Minibinder variants against an Actinomyces carbohydrate-binding module protein

The target was a glycosyl hydrolase family 98 putative carbohydrate-binding module domain-containing protein from Actinomyces, possibly a single domain of it: MTPSAPPAEGGSLTNTQGRDLTRADLFNPPFILKEDLYNVATTSKKKGIGARLRDSDGVEAELRLENRFHKLTFNAGQDNNSASSDLTLRVEVYKDGKSDQFVDIPFNEIKPLEIDVTKVNALKIDLIPLNRDGFKYNGSSSLTAVMFDMRLE

The starting design was a helical minibinder of 90 residues: SIMEPFVEAEIEKLIAYLEAALADPAVSEAKKAKLRILYAEAKELREDFRENMESEEFKGASGARQKKVYGQFMRVVRSTQDAIRAVLAQ

Backbone model:
């Protein structure tokens, strides 16, 4: 079988069995999503994909799953070097454009996500800064969102 | 591209504004503490911009994708300006 279109901007998801996903696996990632070593809650020097978030729009990561997988798992949290410890990180997941689930993560916490991606073509993960009470972020500080231990099955 | 020097100039104006506010004796120490966080973030934005402009990912990108990158940097500049104004208005 010949491919119908070449991958132009990364995210082809090859050889994903048994390894963590990297920034190169994301489809057309924004520049502020960076692969680096992060310190999240009690973990240190954890390889992950993170972004410093300075406005209420946040940032979005996309995986083009093409109906090839059944489960995505990852951990998320805030980098310990975030400028504020008073913000909440919202991680919201969309399956083919429809909201699936979200978690809200305070500073110094790690929350796992497990997402059934059976028959999902495109998965989007929104990382959004919220005020501590979950209300709209007013832009007076920033947090660094981190996703790590990302696996596809 | 004319966008690169424009974005660079906007980041430099942001930093200069923060430096002036931090030097202003009329700005309270409580406000200055918050402004120092924004100042550090603005300097990191400047370094991020310089690194991005030199990166092979950016240089190899289409003109349309490069335009989006410039827009992303300007979005951060504007949000930082808003944060500064919010601190000073407290």
């Amino acid at each position: 079988m010949t491919p119908s279109a070449p991958p132009a901007e990364g995210g082809s998801l090859t050889n994903t069995q048994g390894r963590d996903l990297t920034r190169a696996d994301l489809f057309n990632p924004p520049f502020i999503l960076k692969e680096d070593l992060y310190n999240v809650a009690t973990t240190s020097k954890k390889k992950g994909i993170g972004a410093r978030l300075r406005d209420s729009d946040g940032v979005e990561a996309e995986l083009r799953l093409e109906n090839r997988f059944h489960k995505l798992t990852f951990n998320a949290g805030q980098d310990n070097n975030s400028a504020s410890s008073d913000l909440t990180l919202r991680v919201e997941v969309y399956k083919d454009g429809k909201s699936d689930q979200f978690v809200d993560i305070p500073f110094n916490e790690i929350k796992p996500l497990e997402i059934d991606v059976t028959k999902v073509n495109a998965l989007k993960i929104d990382l959004i800064p919220l005020n501590r009470d979950g209300f709209k972020y007013n832009g007076s500080s920033s947090l660094t969102a981190v996703m790590f231990d990302m696996r596809l099955e | 591209s004319i966008m690169e020097p424009f974005v660079e100039a906007e980041i430099e104006k942001l930093i200069a504004y923060l430096e002036a506010a931090l030097a202003d004796p009329a700005v309270s120490e409580a406000k200055k503490a918050k402004l120092r966080i924004l100042y550090a973030e603005a300097k990191e934005l400047r370094e991020d911009f310089r690194e991005n402009m030199e990166s092979e990912e950016f240089k190899g990108a289409s003109g349309a994708r490069q335009k989006k990158v410039y827009g992303q940097f300007m979005r951060v500049v504007r949000s930082t300006q808003d944060a500064i104004r919010a601190v000073l208005a407290q």

The site consisted mostly of loops. Its basic side comprised target K34 and R52 on strands, R54 on a loop and R23 on a helix, which met acidic residues from binder helices 2 and 3. Binder helix 4 lay against the aromatic ring of target F31 and reached an acidic loop carrying D55 and D57.

All structures and outcomes here are computed predictions, and none comes from an assay. Each mutant was made from the best design so far, called the incumbent, and compared with it.

The first mutant, E41K, changed a helix 2 glutamate that rested against target R52, formed a salt bridge with R54 and hydrogen bonded to S142. It ranked lower than the starting design. The model could not place it reliably, but a lysine facing these arginines would plausibly turn attraction into repulsion.

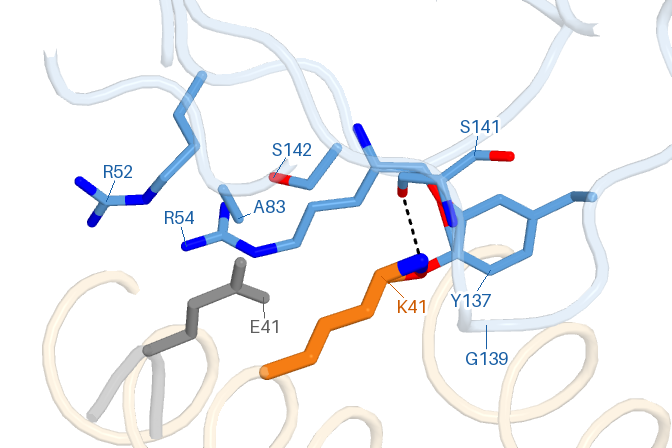
E41K is shown with target R52, R54 and S142, with the old side chain gray, the new one orange and target residues blue. The close-ups each come from a single predicted structure, whose polar contacts are dashed; the text goes by what most predictions agree on, which may be fewer bonds.

S79D replaced a helix 4 serine that only grazed target R54 and D55. Predicted affinity decreased, and no dependable pose emerged. The added carboxylate may have sat too close to the negative charge of target D55.

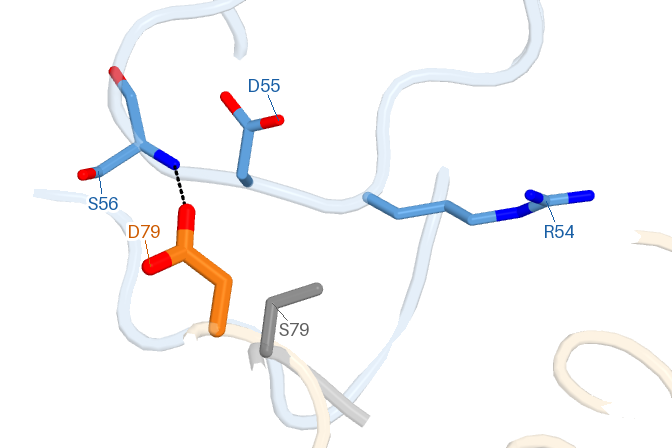
S79D is shown beside target R54, D55 and S56.

E44F/E57R altered two binder glutamates, E44 paired with target R52 and E57 paired with target R23. The combination was computed to be unfavorable. Its placement was uncertain, so the new contacts were unknown. Removing acids opposite target arginines was a plausible cause, though the two changes were not separated.

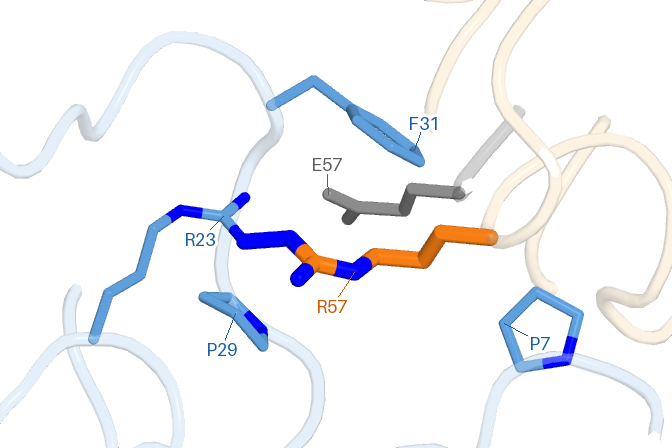
E57R is shown with target P7, R23, P29 and F31.

E44Q exchanged the binder glutamate paired with target R52 for an amide of similar size. The mutant ranked about level with the starting design, which remained the incumbent. Q44 lost the salt bridge and only brushed target K34, suggesting that this charge pair was dispensable on its own.

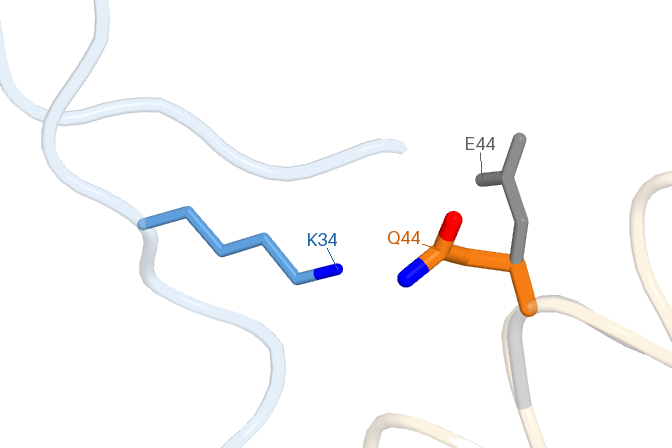
E44Q is shown near target K34, with the old binder laid onto the new pose.

A86I enlarged an alanine near the end of helix 4 that had no lasting contact with the target. Predicted affinity increased greatly, and the mutant became the incumbent. I86 lay against target G139 and S140. Elsewhere, binder D48 gained contact with target F31, and binder Q72 hydrogen bonded to the F31 backbone. The larger nonpolar side chain probably reached a surface that alanine could not, since glycine leaves its backbone open to close packing.

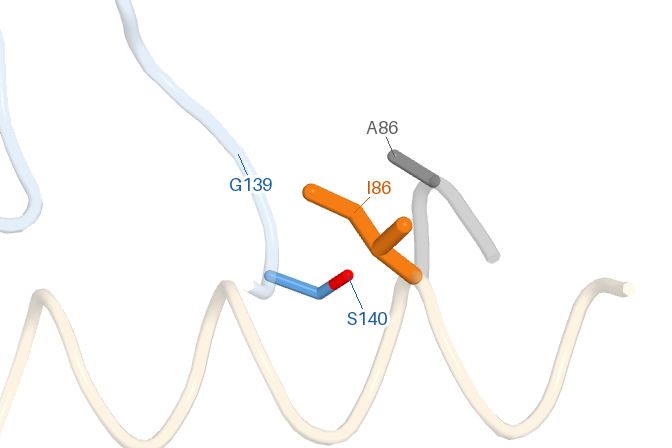
A86I is shown with target G139 and S140.

E41L changed the binder glutamate that now formed salt bridges with both target R52 and R54. By the model, the mutant was far less likely to bind. Leucine still touched R52, but the pose shifted. Binder E44 gained a bridge to target R54 and lost one to K34, while binder Q72 lost its backbone hydrogen bond. Packing alone apparently could not replace the carboxylate at position 41.

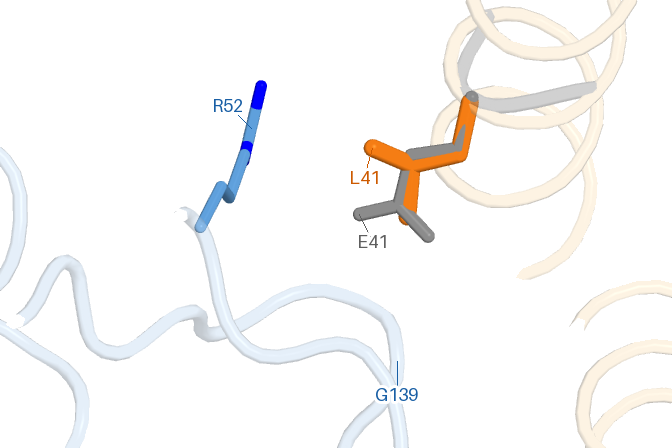
E41L is shown with target R52 and G139, with the old binder laid onto the new pose.

K68E/D82N changed two helix 4 residues, neither in steady contact with the target. The pair was superior by the score and was carried forward with A86I. N82 hydrogen bonded to target N138, and binder R65 gained a hydrogen bond to the backbone of target N28, while E68 still had no partner. An amide can donate hydrogen bonds as well as accept them, which may have suited N138, but neither change was tested alone.

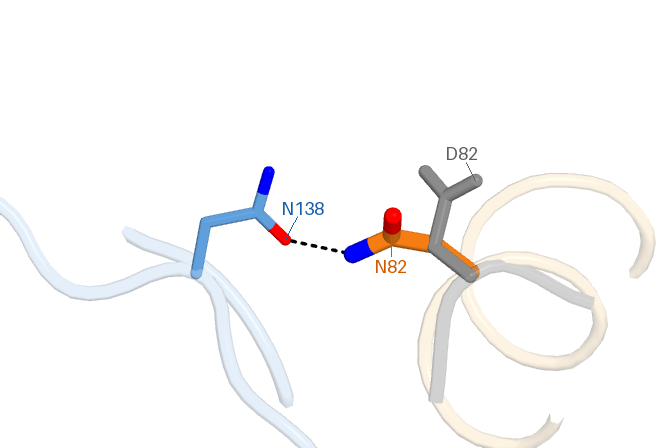
D82N is shown beside target N138.

S62N/R75K involved a binder loop serine that lightly touched target E9, and a helix 4 arginine that bridged to target D55, lay against D57 and hydrogen bonded to the G58 backbone. Predicted affinity was essentially unchanged, and the incumbent stayed. N62 made no steady contact. K75 kept the D55 and D57 interactions without the backbone bond, so lysine seemed an adequate substitute.

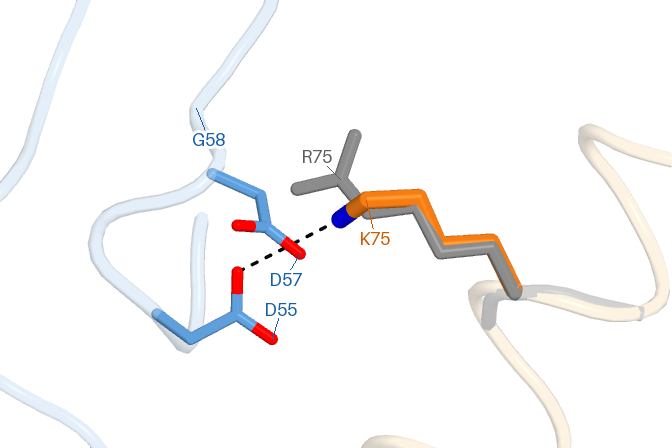
R75K, from S62N/R75K, is shown with target D55, D57 and G58.

E57K/R75K combined the same change at the acidic loop with a charge reversal of binder E57, the partner of target R23. This mutant also ranked about the same and was not kept. K57 merely skimmed target P7. K75 contacted target D57 and the G58 backbone without bridging to D55, and binder R65 lost its hydrogen bonds to the backbone of target N28 and P29. The R23 salt bridge apparently contributed little.

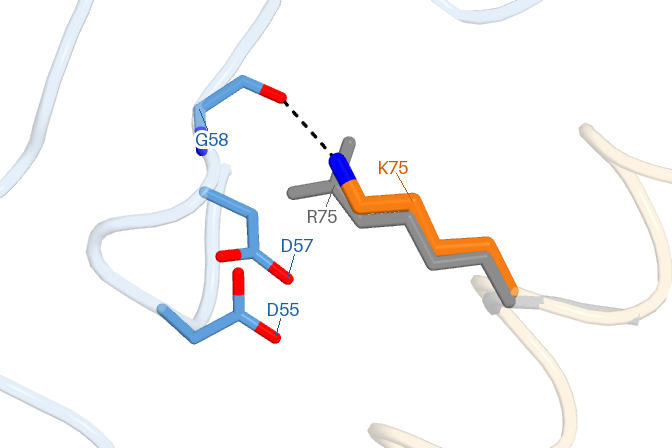
R75K, from E57K/R75K, is shown with target D55, D57 and G58.

E44R/D48P replaced two helix 2 acids. In the incumbent, E44 bridged to target K34 and R52, while D48 bridged to K34 and rested on F31. The mutant ranked far lower. It adopted a different pose, with R44 against target D133 and the like-charged R132, and P48 against target G134 and F135. Arginine facing a basic patch and proline within a helix could each have disrupted the original arrangement.

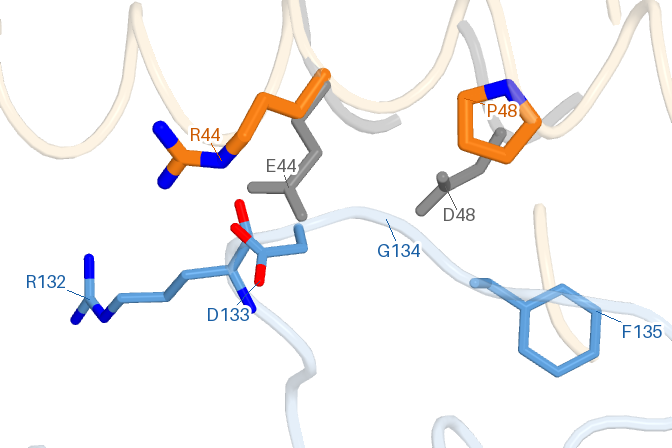
E44R/D48P is shown with target R132, D133, G134 and F135, with the old binder laid onto the new pose.

E44G/D48I changed the same partners of target K34, R52 and F31 to uncharged residues. This was computed to be strongly unfavorable. G44 had no steady contact, I48 kept the F31 contact without a salt bridge, and binder A83 lost touch with target R54. Since E44Q had been tolerated, the likelier causes were loss of the acid at 48, weakening of the helix by glycine, or removal of both charges together.

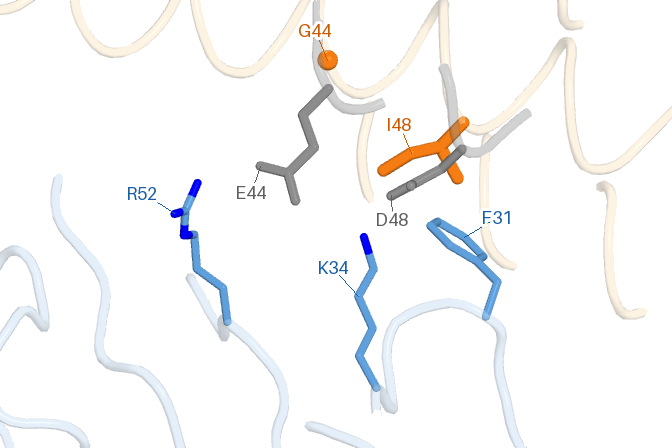
E44G/D48I is shown with target F31, K34 and R52.

E8R reversed a charge on helix 1, at a position that did not engage the target. The mutant was about as likely to bind as the incumbent, by the model, and was not retained. The arginine also found no partner, as expected for a position outside the interface.

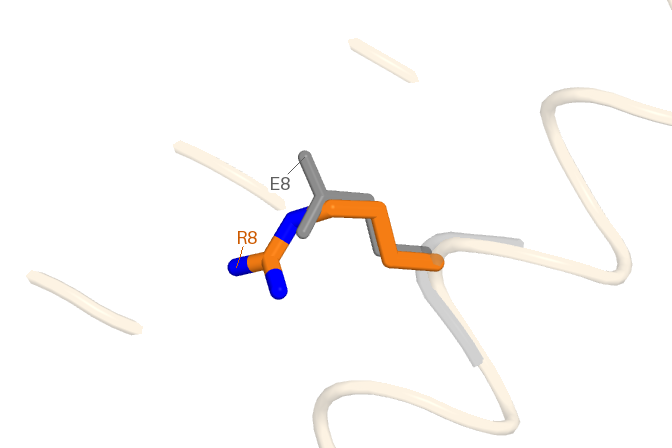
E8R is shown with no target residue close enough to draw.

E57D/S62E shortened the binder glutamate paired with target R23 and put an acid in place of the serine near target E9. Predicted affinity held steady, leaving the incumbent in place. The new aspartate lost the salt bridge and only grazed target A8, and E62 made no lasting contact. This again suggested that binder positions 57 and 62 carried little of the interface.

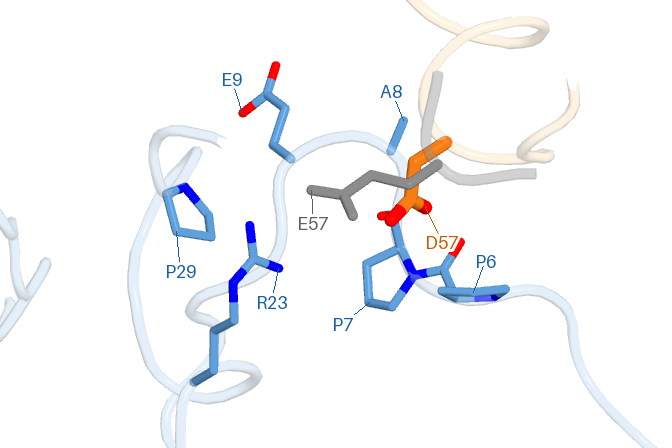
E57D is shown with target residues including A8, E9 and R23.

F73H/S79H put histidines at two helix 4 positions, where F73 had lain against target F31 and S79 had lightly touched R54 and D55. The mutant was far inferior by the score. H79 contacted both of those neighbors and hydrogen bonded to D55, but H73 scarcely reached F31. Binder L45, D48 and V76 also lost contact with that ring, although binder N52 gained it. The loss of hydrophobic packing around F31 probably outweighed the new contacts, but crowding by H79 could also have contributed.

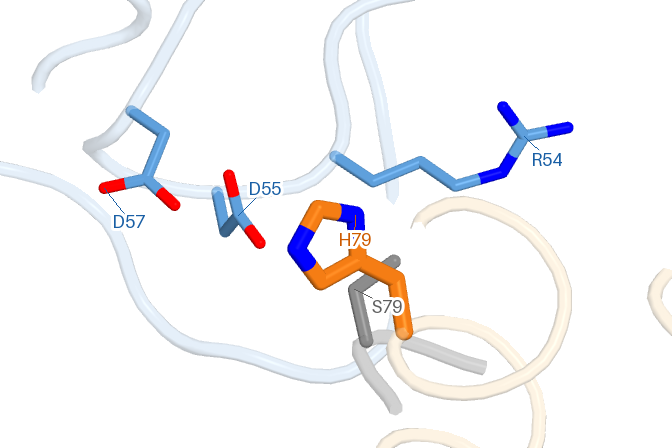
S79H is shown with target R54, D55 and D57.

L45M/D48E changed two helix 2 residues that both touched target F31, with D48 also bridging to K34. Predicted affinity decreased sharply. M45 had no steady contact, and E48 touched K34 without forming a salt bridge. Binder E44 lost its own bridge to K34, and binder A83 lost contact with target R54. Both changes preserved chemical class, so this region seemed to depend on side-chain length and shape, though either change might have been responsible.

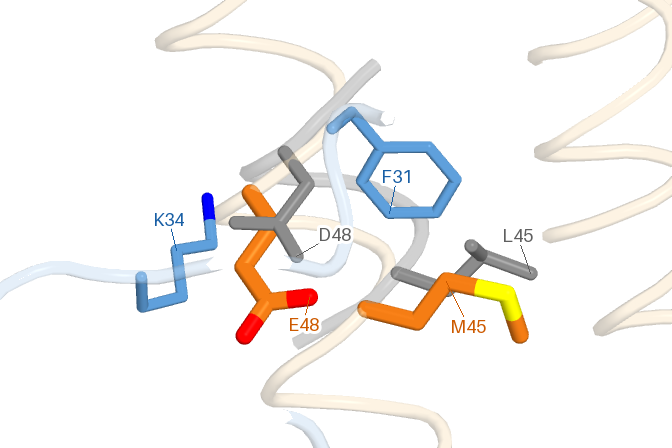
L45M/D48E is shown with target F31 and K34.

E41T placed a short polar residue where the binder glutamate bridged to target R52 and R54. It ranked far below the incumbent, and the model found no reliable pose. With lysine, leucine and threonine all computed to be unfavorable here, the simplest inference was that these arginines needed a negative charge within reach.

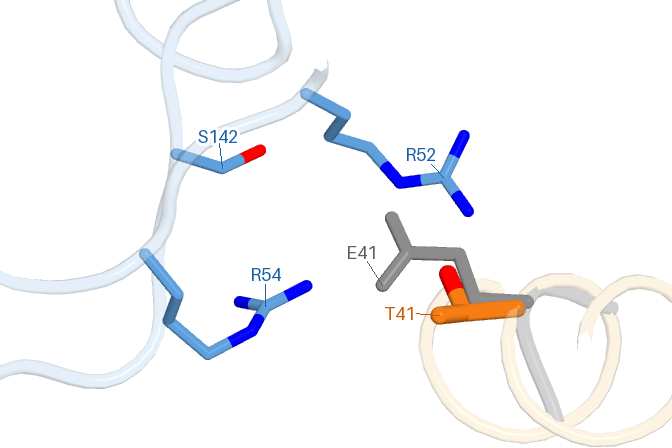
E41T is shown with target R52, R54 and S142, with the mutant laid onto the earlier design's pose.

A61K/R75H changed a binder loop alanine with no steady contact, together with the arginine that engaged target D55, D57 and G58. The pair was computed to be favorable and became the incumbent. K61 hydrogen bonded to target N28, while H75 hydrogen bonded to D55 and stayed against D57. Binder E68 also gained a hydrogen bond to N28. Binder R65 traded its bonds to the target N28 and P29 backbone for a salt bridge with E9, and binder E44 lost its bridge to target K34. The polar network around N28 may explain the gain, but neither change was isolated.

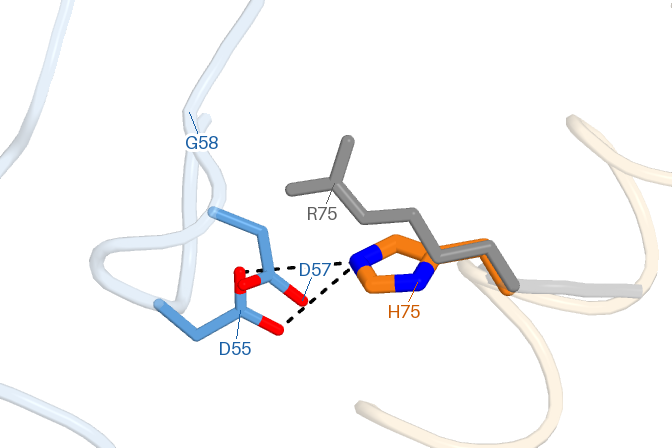
R75H is shown with target D55, D57 and G58.

The best design overall carried A61K/K68E/R75H/D82N/A86I, ranked far higher than the start and had a confidently predicted interface. Its sequence was: SIMEPFVEAEIEKLIAYLEAALADPAVSEAKKAKLRILYAEAKELREDFRENMESEEFKGKSGARQKEVYGQFMHVVRSTQNAIRIVLAQ

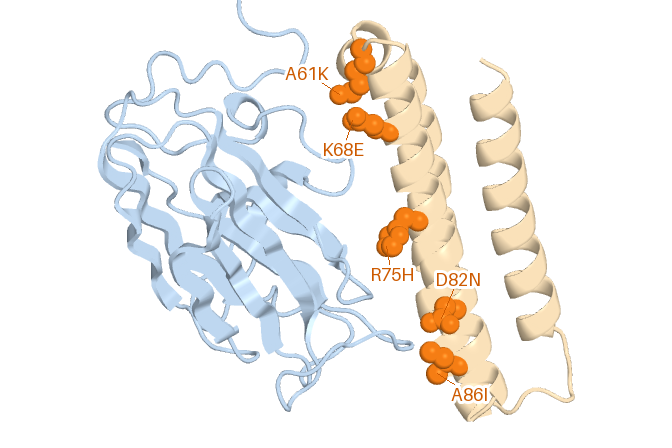
The whole final complex is shown with the target pale blue, the binder pale orange and the side chains that differ from the start as orange spheres.

The predictions favored a binder that met the target's basic patch with well-placed acids and surrounded F31 with nonpolar side chains. The clearest single-position evidence supported glutamate at binder position 41, facing target R52 and R54, and isoleucine at 86, against target G139 and S140. Paired changes argued for keeping binder L45 and F73, which joined V76 around target F31, and aspartate at 48 beside target K34. At the edges, the model favored polar partners, also tested only in pairs: binder K61 and E68 at target N28, binder N82 at target N138, and binder H75 at target D55.

Binder positions 8, 57 and 62 had room for variation, 44 accepted glutamine, and 75 accommodated arginine, lysine or histidine. The predictions argued against removing the acid at 41, adding one at 79, or replacing both acids at 44 and 48 in combinations containing glycine or proline. They also disfavored disturbing the packing around target F31, even with changes that looked conservative.